# Nanobody swaps against a FeoA-like domain

Target, a bacterial ferrous iron transporter FeoA-like domain-containing protein: MQMTMDELTVGQKGAVKAINAPKQLKRRLMDMGFTKGVGVEVVKMAPMGDPMEVSLRGYHLCLRKAEARAIELR

Starting nanobody (VHH): EVQVVESGGGLVQPGGSLRLSCAASGFTSGNVVARMAWYRQAPGNQHERVAIIDVGGSATYRDSVKGRFTISRDNAKNTGYLQMNSLKSEDTAVYYCATAEFDKETNELLDVYWGQGTQVTVSS

Folding the sequences together gives this model.
């Protein structure tokens, strides 16, 4: 049982350990920059708690909670 | 050494209630326990996330338990709770508590700690 990116709150940071997703989603997340060892930070959350804005590799992007759940940390 | 210990499991009839506790101790002084989560696993099934509560008290639930389960925490005691009402046979599983430690200075995830689980059985 692993902590996943959707469990982080604003200002918290982690590092990508693995992507646990079907092939298509896994490829998309890796293309977005979620590769092993990359540092990630939650920058802000939408008022409803989904989506979240995250920072990695020097840029920001929006990530749905379901997508973030696939990203295992550390 | 960080320890996470679950308690409160048992045998209960359908419609009954149980309150699970998750006691966490041994964290490095000043570090933050940011999140407590409950997972469950029935024999032959994958584990599933049941509920999450962050340090500020914001909670998220699996759809199948919404309205029946309530997660809470007492930050002064480093203890989390899962109140389980209106229990169904489908809720039978081993329930695991997980906590995460974050560095207070860098706000980086340091480690995740899991308990050994507590059995919940809902049966006539």
């Amino acid at each position: 049982m692993q902590m996943t990116m959707d469990e982080l709150t604003v200002g918290q940071k982690g590092a990508v350990k693995a992507i646990n997703a079907p092939k298509q989603l896994k490829r998309r997340l890796m293309d977005m920059g979620f590769t092993k060892g990359v540092g990630v930070e939650v920058v802000k959350m939408a008022p409803m708690g989904d989506p979240m804005e995250v920072s990695l590799r020097g840029y920001h992007l929006c990530l749905r909670k379901a997508e973030a759940r696939a990203i295992e940390l550390r | 050494e960080v320890q996470v210990v679950e308690s409160g499991g048992g045998l209960v009839q359908p419609g009954g209630s149980l309150r699970l506790s998750c006691a966490a101790s041994g964290f490095t002084s000043g570090n933050v326990v940011a999140r407590m989560a409950w997972y469950r696993q029935a024999p032959g099934n994958q584990h599933e996330r049941v509920a999450i509560i962050d340090v500020g008290g914001s909670a998220t639930y699996r759809d199948s338990v919404k309205g029946r389960f309530t997660i809470s925490r007492d930050n002064a005691k480093n203890t989390g709770y899962l109140q389980m009402n209106s229990l169904k046979s489908e809720d039978t599983a081993v329930y695991y508590c997980a906590t995460a430690e974050f560095d207070k200075e860098t706000n980086e995830l340091l480690d995740v700690y899991w308990g050994q689980g507590t059995q919940v059985t809902v049966s006539s």

Residues are numbered sequentially along each chain, not by an antibody scheme. The structures and the effects on binding are all computed, so they are plausible estimates at best and none is a measurement.

The site joins the target's N-terminus to a nearby strand that includes Q12 and K13. The nanobody's framework residues Y39, H47, Y96 and W114 surround target M1. Binder R35, Y39, R49 and I52 meet target E7, with R49 forming salt bridges to both D6 and E7. In CDR3, A100, F102, L109 and V112 gather around target M3, while the backbones of N107 and L109 hydrogen-bond to that of target K13.

Each mutant is built from and compared with the reference, the best design so far, which at first is the starting nanobody.

## 1. R35I/L109Y/L110E

R35I/L109Y/L110E is predicted to bind more weakly than the reference. Isoleucine cannot donate the hydrogen bond that R35 gives to the backbone of target E7, and tyrosine brings a larger, more polar group where L109 rests on target M3 and L73. Binder L110 has no lasting contact. The mutant cannot be placed reliably, so its new contacts are unknown.

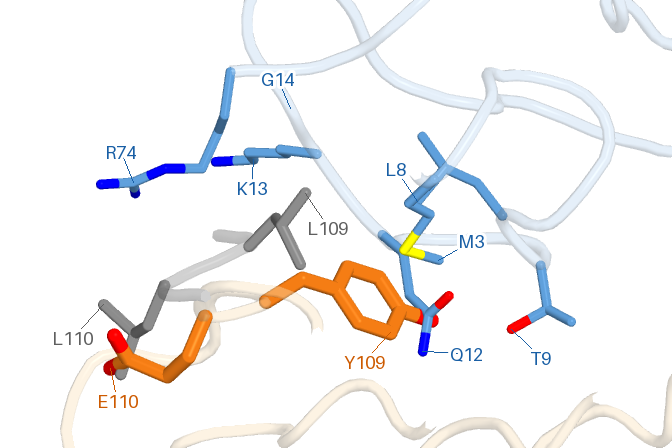
L109Y/L110E overlaid on the reference pose near target M3, Q12 and K13, with old side chains gray, new ones orange and target residues blue. Each close-up shows one of several predicted models, with close polar atoms joined by dashes; the discussion ignores those that don't recur across predictions.

## 2. V33I/D103E

V33I/D103E ranks about level with the reference, which stays in place. Both swaps are conservative, adding one carbon each, and neither position holds a contact with the target before or after.

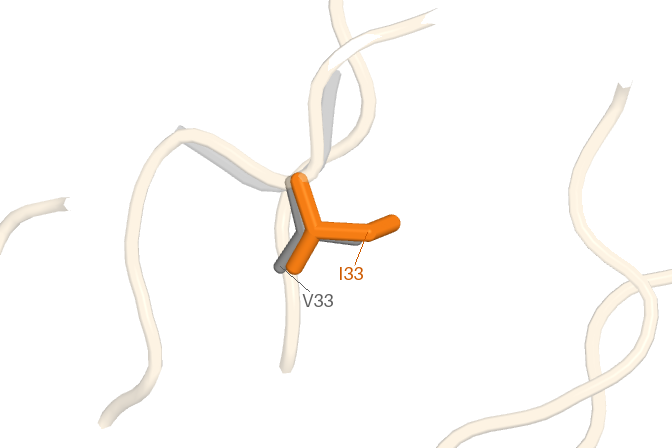
V33I, with no target residue near enough to draw.

## 3. A34Q/E108T/L109Y

With A34Q/E108T/L109Y, the modelled interaction gets weaker. In the reference, A34 grazes target Q12, E108 lies along target K13, and L109 touches target M3 and L73. The new binding geometry is uncertain. A second setback involving Y109 suggests that a ring fits this spot less well than leucine, although that swap is never made alone.

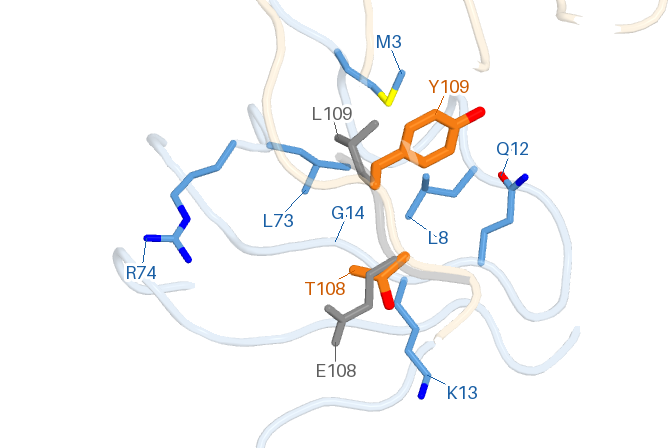
E108T/L109Y beside target M3, K13, G14 and L73.

## 4. R35Y/V55T/E108V

R35Y/V55T/E108V comes out behind in the prediction. It removes the arginine that bonds to the backbone of target E7 and shortens the side chain lying against target K13, while binder V55 has no steady partner to lose. Either of those changes could matter, but there is no dependable pose to tell them apart.

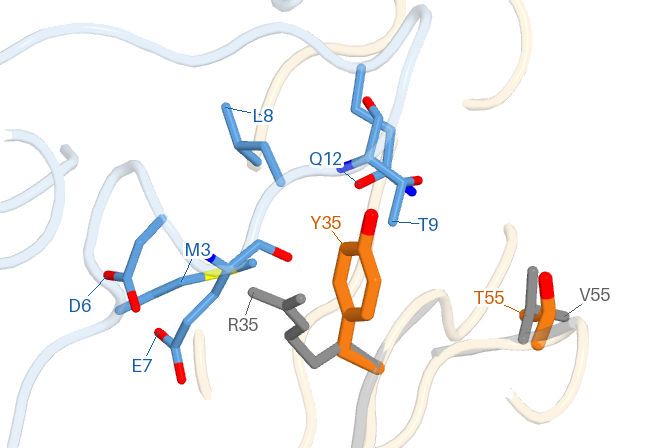
R35Y/V55T superimposed on the reference pose near target D6, E7, T9 and Q12.

## 5. A59T/F102W/E108W

A59T/F102W/E108W is predicted to bind more tightly and becomes the reference. W102 keeps the phenylalanine's contacts with target M3, L8 and Q12 and adds a hydrogen bond to the K13 backbone. Where E108 reaches only target K13, W108 also covers G14 and G39. Position 59 stays out of contact, and binder R35 no longer packs against target E7.

Glycines leave the backbone exposed, offering a surface on which a broad indole ring can lie. The tryptophans are therefore the likely source of the gain, though their shares cannot be separated.

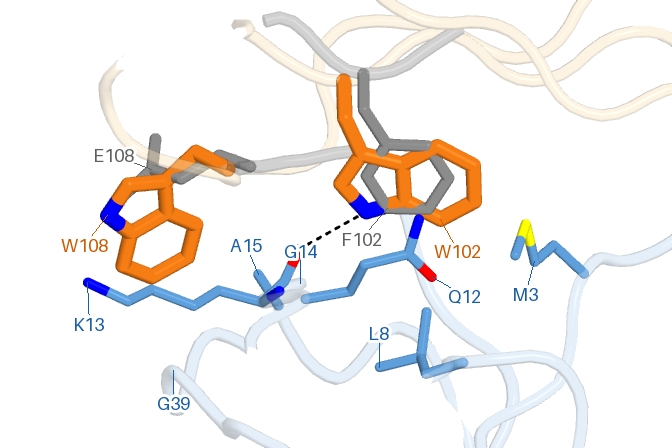
F102W/E108W with target M3, L8, Q12, K13, G14 and G39.

## 6. R35Y/A100L

R35Y/A100L is expected to reduce affinity sharply. In this reference R35 forms a salt bridge with target E7, which neutral tyrosine cannot keep, and the small A100 touches target M3. The mutant has no reliable pose. Lost charge pairing or added bulk beside M3 could account for the drop in this sequence background.

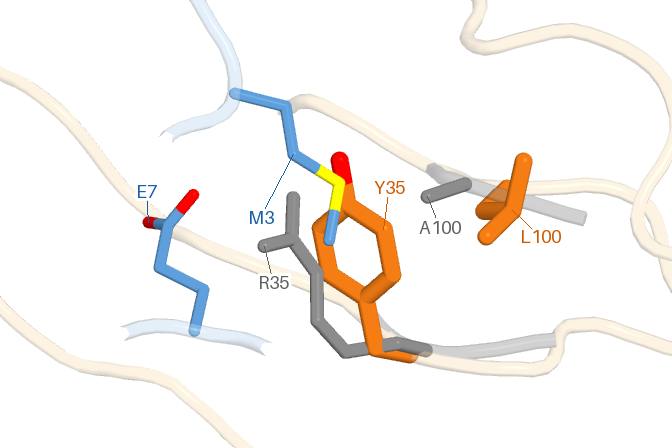
R35Y/A100L laid over the reference pose beside target M3 and E7.

## 7. A34I/A100L/D103E

A34I/A100L/D103E ranks worse than the reference. Of the three original residues, only A100 steadily touches the target, at M3. That makes the leucine a natural suspect, but the mutant's placement is too uncertain to show a clash, and the other swaps could act through loop shape.

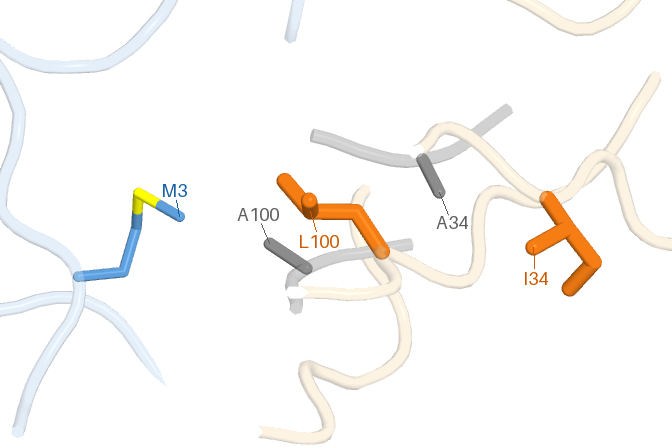
A34I/A100L with target M3.

## 8. D54A/A100L/L109I

The modelled interaction gets much weaker with D54A/A100L/L109I. Binder D54 only brushes target T9 and Q12. A100 and L109 both meet target M3, and L109 also touches R74 and pairs with the K13 backbone. Reshaping two neighbours of M3 at once may disturb their fit, although no trustworthy pose is available to confirm it.

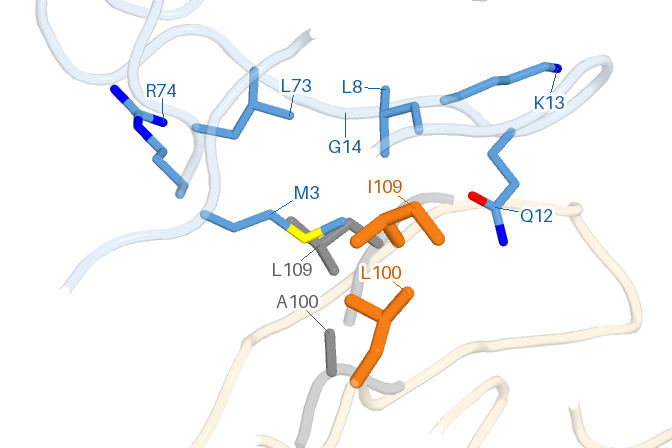
A100L/L109I near target M3, K13, L73 and R74.

## 9. R35Y/W102F/W108E

R35Y/W102F/W108E falls far behind in the prediction. Two swaps restore starting residues, giving up the indole that bonds to the target K13 backbone and the one that covers G14 and G39. The third removes the salt bridge to target E7. The new contacts are unresolved, but these combined losses offer a plausible explanation.

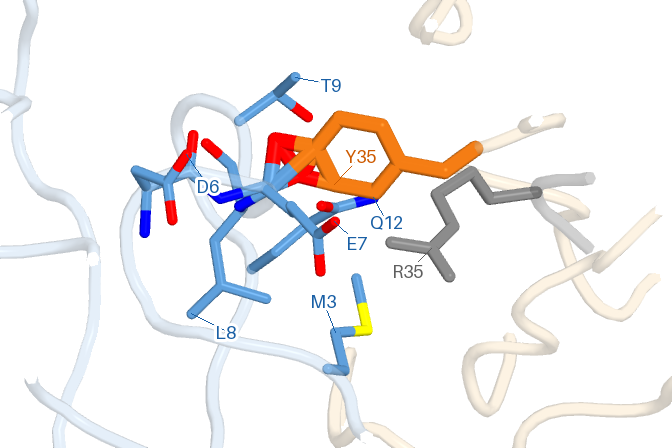
R35Y near target M3, D6, E7 and Q12.

## 10. V33S/A34I/D111N

V33S/A34I/D111N comes out ahead in the prediction, and all three swaps pass into the reference. None of these positions has a steady target contact before or after. Elsewhere, binder R35 trades its salt bridge with target E7 for a hydrogen bond to that residue's backbone, A100 eases away from target M3, and W102 loses its hydrogen bond to target K13.

The contacts do not explain the gain. An indirect effect on the shapes of CDR1 and CDR3 is one possibility.

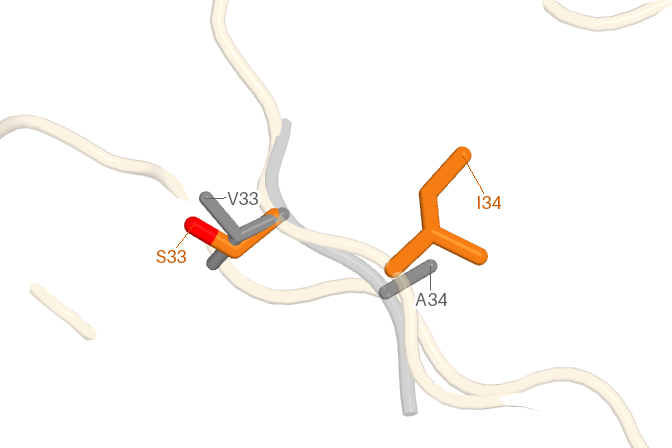
V33S/A34I, with no target residue within drawing distance.

## 11. R35Y/A100L

On the updated reference, R35Y/A100L is predicted to bind far more tightly, and it is carried forward. L100 sits against target M3, which the alanine now scarcely reaches. Y35 gives up the arginine's hydrogen bond to the target E7 backbone and only skims Q12. Binder R49 takes up a bond to that backbone in place of its E7 salt bridge. Binder H47 gains hydrogen bonds to the target Q2 backbone and, through its own backbone, to target R69, while L109 loses touch with target R74.

The same pair fares very badly in mutant 6, and the two sequences differ only by V33S/A34I/D111N. Those swaps may leave room for leucine beside M3 and make R35, with its salt bridge already gone, cheaper to replace.

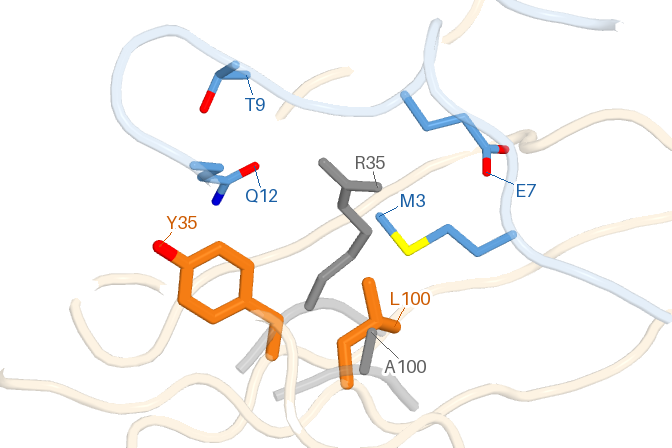
R35Y/A100L with target M3, E7, T9 and Q12.

## 12. L100M/W102Q/N107W

L100M/W102Q/N107W ranks far worse than the new reference. L100 and W102 both cover target M3, with W102 extending to L8 and Q12, while N107 pairs backbone to backbone with target K13. No convincing pose emerges. A smaller, polar glutamine is probably a poor substitute for a ring on this largely hydrophobic patch, though the other swaps may contribute.

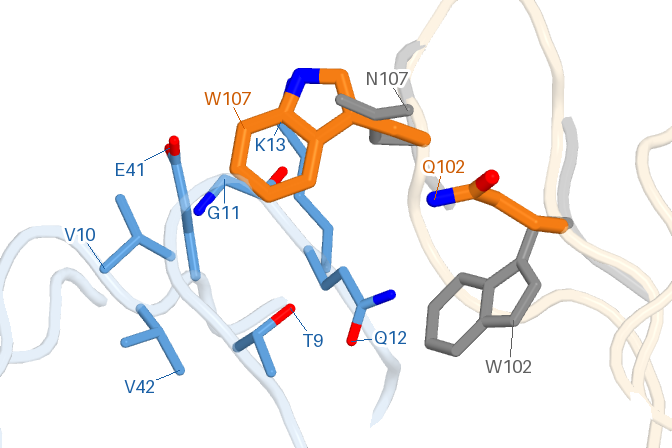
W102Q/N107W overlaid on the reference pose near target V10, G11, Q12 and K13.

## 13. Y35F/W108L

A large loss of affinity is expected from Y35F/W108L. The first swap takes the hydroxyl off a residue that only grazes target Q12. The second replaces a ring spanning target K13, G14, A15 and G39 with a smaller, branched side chain. That loss of flat surface seems the likelier cause, but the mutant's geometry is uncertain and the hydroxyl may also matter.

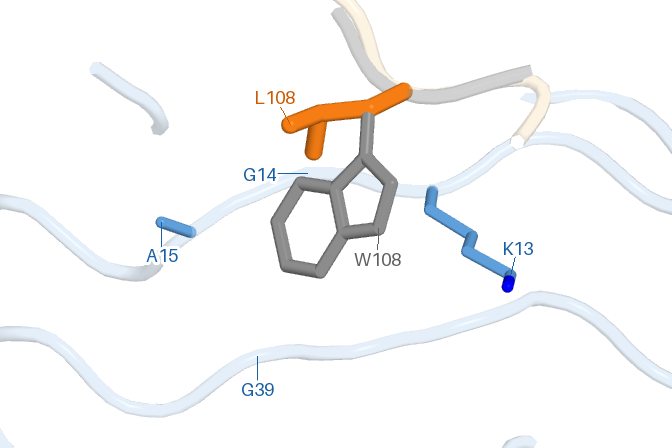
W108L beside target K13, G14, A15 and G39.

## 14. W102L/T106L/W108F

W102L/T106L/W108F is predicted to bind much more weakly. It shrinks both tryptophans, one over target M3, L8 and Q12 and the other over the G14/G39 surface. Binder T106 bonds to target K13 through its backbone, which leucine could do in principle. With no reliable placement, reduced coverage is only a likely explanation.

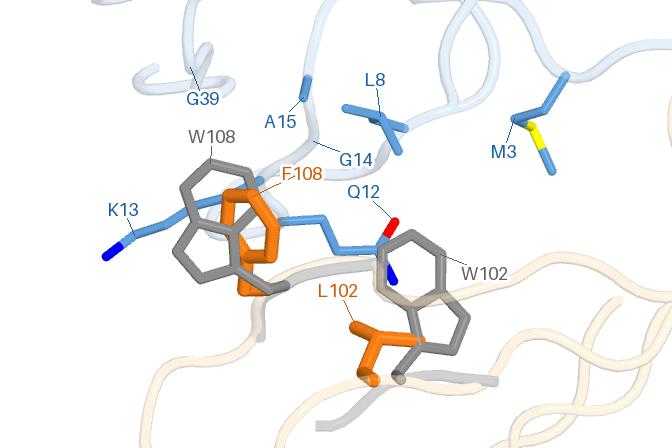
W102L/W108F with target M3, L8, Q12, K13, G14 and G39.

## 15. L100I/T106W/W108V

L100I/T106W/W108V comes out far behind in the prediction. I100 still touches target M3, W106 keeps the backbone hydrogen bond to target K13, and binder N107 gains a contact with target Q12. V108, however, reaches only K13 and leaves target G14, A15 and G39 uncovered. Because the visible loss is at position 108, this mutant supports the case for a broad ring there, without isolating it.

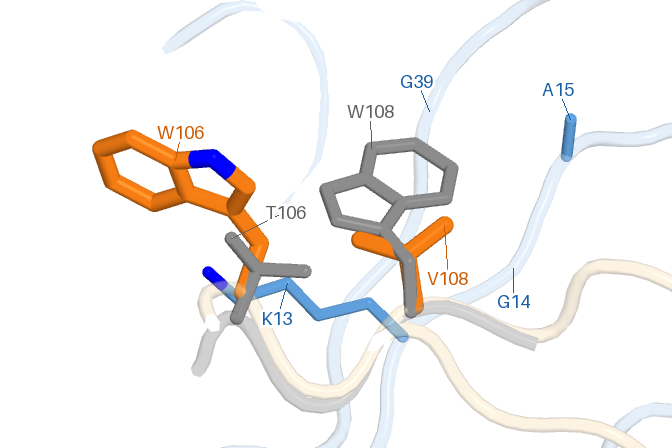
T106W/W108V beside target K13, G14, A15 and G39.

## 16. L100Q/T106D/N107R

With L100Q/T106D/N107R, the modelled interaction weakens greatly. A polar amide replaces the leucine against target M3, and two residues whose backbones bond to target K13 become charged. The resulting contacts cannot be read with confidence. Poorer hydrophobic packing and an altered CDR3 turn are both reasonable guesses.

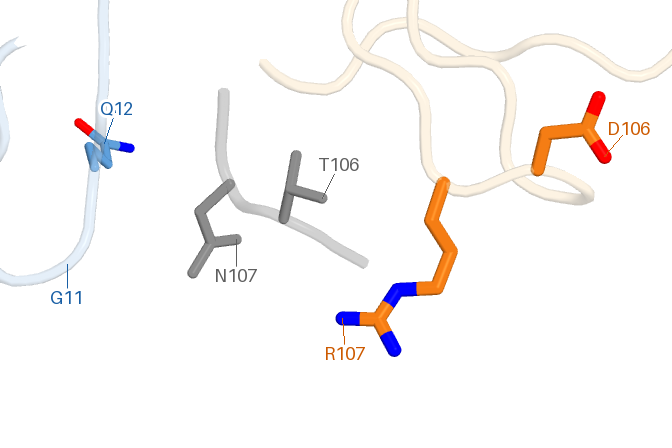
T106D/N107R superimposed on the reference pose near target G11 and Q12.

## 17. T106D/N107Y

T106D/N107Y is expected to reduce affinity substantially. Both original residues hold target K13 through backbone atoms that the replacements also have, so the contacts give no direct explanation, and the mutant has no settled pose. Threonine and asparagine often stabilize turns, and here they may help position the backbone.

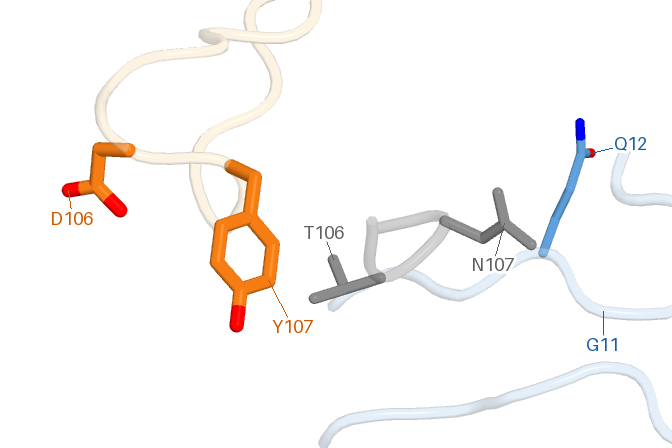
T106D/N107Y laid over the reference pose beside target G11 and Q12.

## 18. N107D/W108M/L109R

N107D/W108M/L109R ranks far below the reference. N107 and L109 pair with the target K13 backbone on either side of W108. Flexible methionine lacks the indole's flat face, and arginine brings a charge to where leucine meets target M3 and L73. Both changes look poorly matched to the surface, though the new arrangement is uncertain.

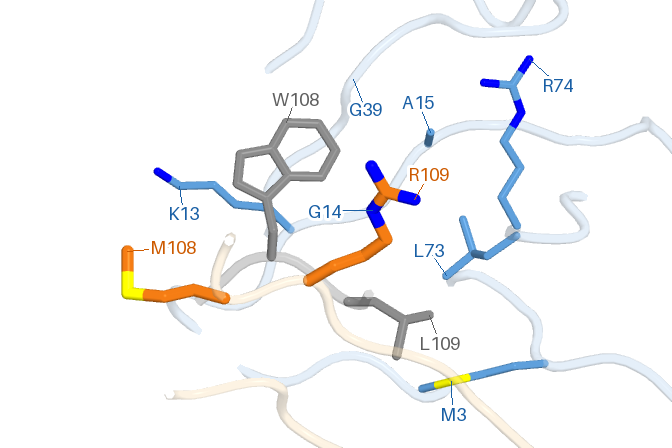
W108M/L109R near target M3, K13, G14, G39 and L73.

## 19. T106I/W108E/L109R

Much weaker binding is predicted for T106I/W108E/L109R. Charged side chains replace the ring over target G14, A15 and G39 and the leucine against target M3 and L73, while T106, whose backbone bonds to target K13, loses its hydroxyl. The mutant cannot be positioned reliably, but losing two adjacent packing residues is a plausible cause.

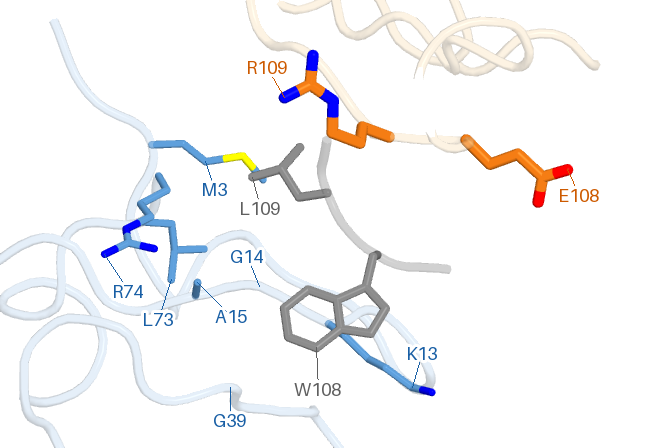
W108E/L109R with target M3, K13, A15, G39 and L73.

## The final design

Mutant 11 is the best design overall and ranks far better than the start, with a confidently predicted interface. It carries V33S/A34I/R35Y/A59T/A100L/F102W/E108W/D111N, accumulated from mutants 5, 10 and 11.

Final sequence: EVQVVESGGGLVQPGGSLRLSCAASGFTSGNVSIYMAWYRQAPGNQHERVAIIDVGGSTTYRDSVKGRFTISRDNAKNTGYLQMNSLKSEDTAVYYCATLEWDKETNWLLNVYWGQGTQVTVSS

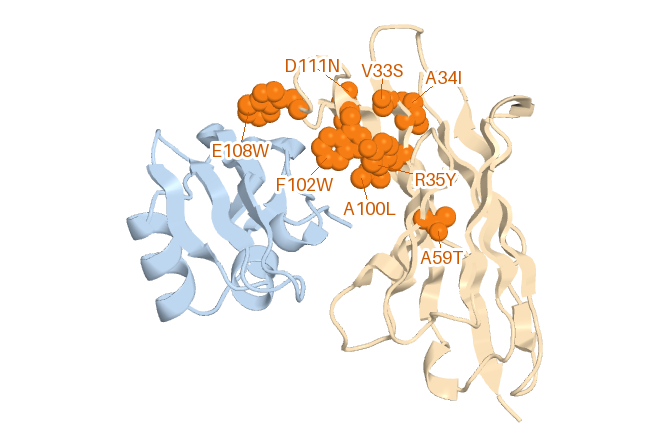
The whole final complex, with the target pale blue, the binder pale orange and side chains that differ from the start as orange spheres.

## What this target wants from a binder

The predictions favor a CDR3 that pairs with the backbone of target K13 and covers the surrounding surface with large, mostly nonpolar side chains. Binder L100, W102, L109 and V112 enclose target M3, while W108 lies across target K13, G14, A15 and G39. The backbones of binder T106, N107 and L109 supply the hydrogen bonds to K13.

The framework carries the rest. Its aromatic residues Y39, H47, Y96 and W114 surround target M1, Y39 and R49 hydrogen-bond to target E7, and Q46 and H47 do so to target R69. None of these is swapped, so their importance is inferred from contacts alone.

Mutants that shrink either tryptophan, put glutamine at 100, replace L109 with tyrosine, isoleucine or arginine, or alter T106 or N107 all rank worse. The predictions argue against these changes, with the caveat that each comes alongside other swaps. They favor the Y35/L100 pair only once S33/I34/N111 is present, so those five residues are best kept together, even though most of them have little or no contact with the target.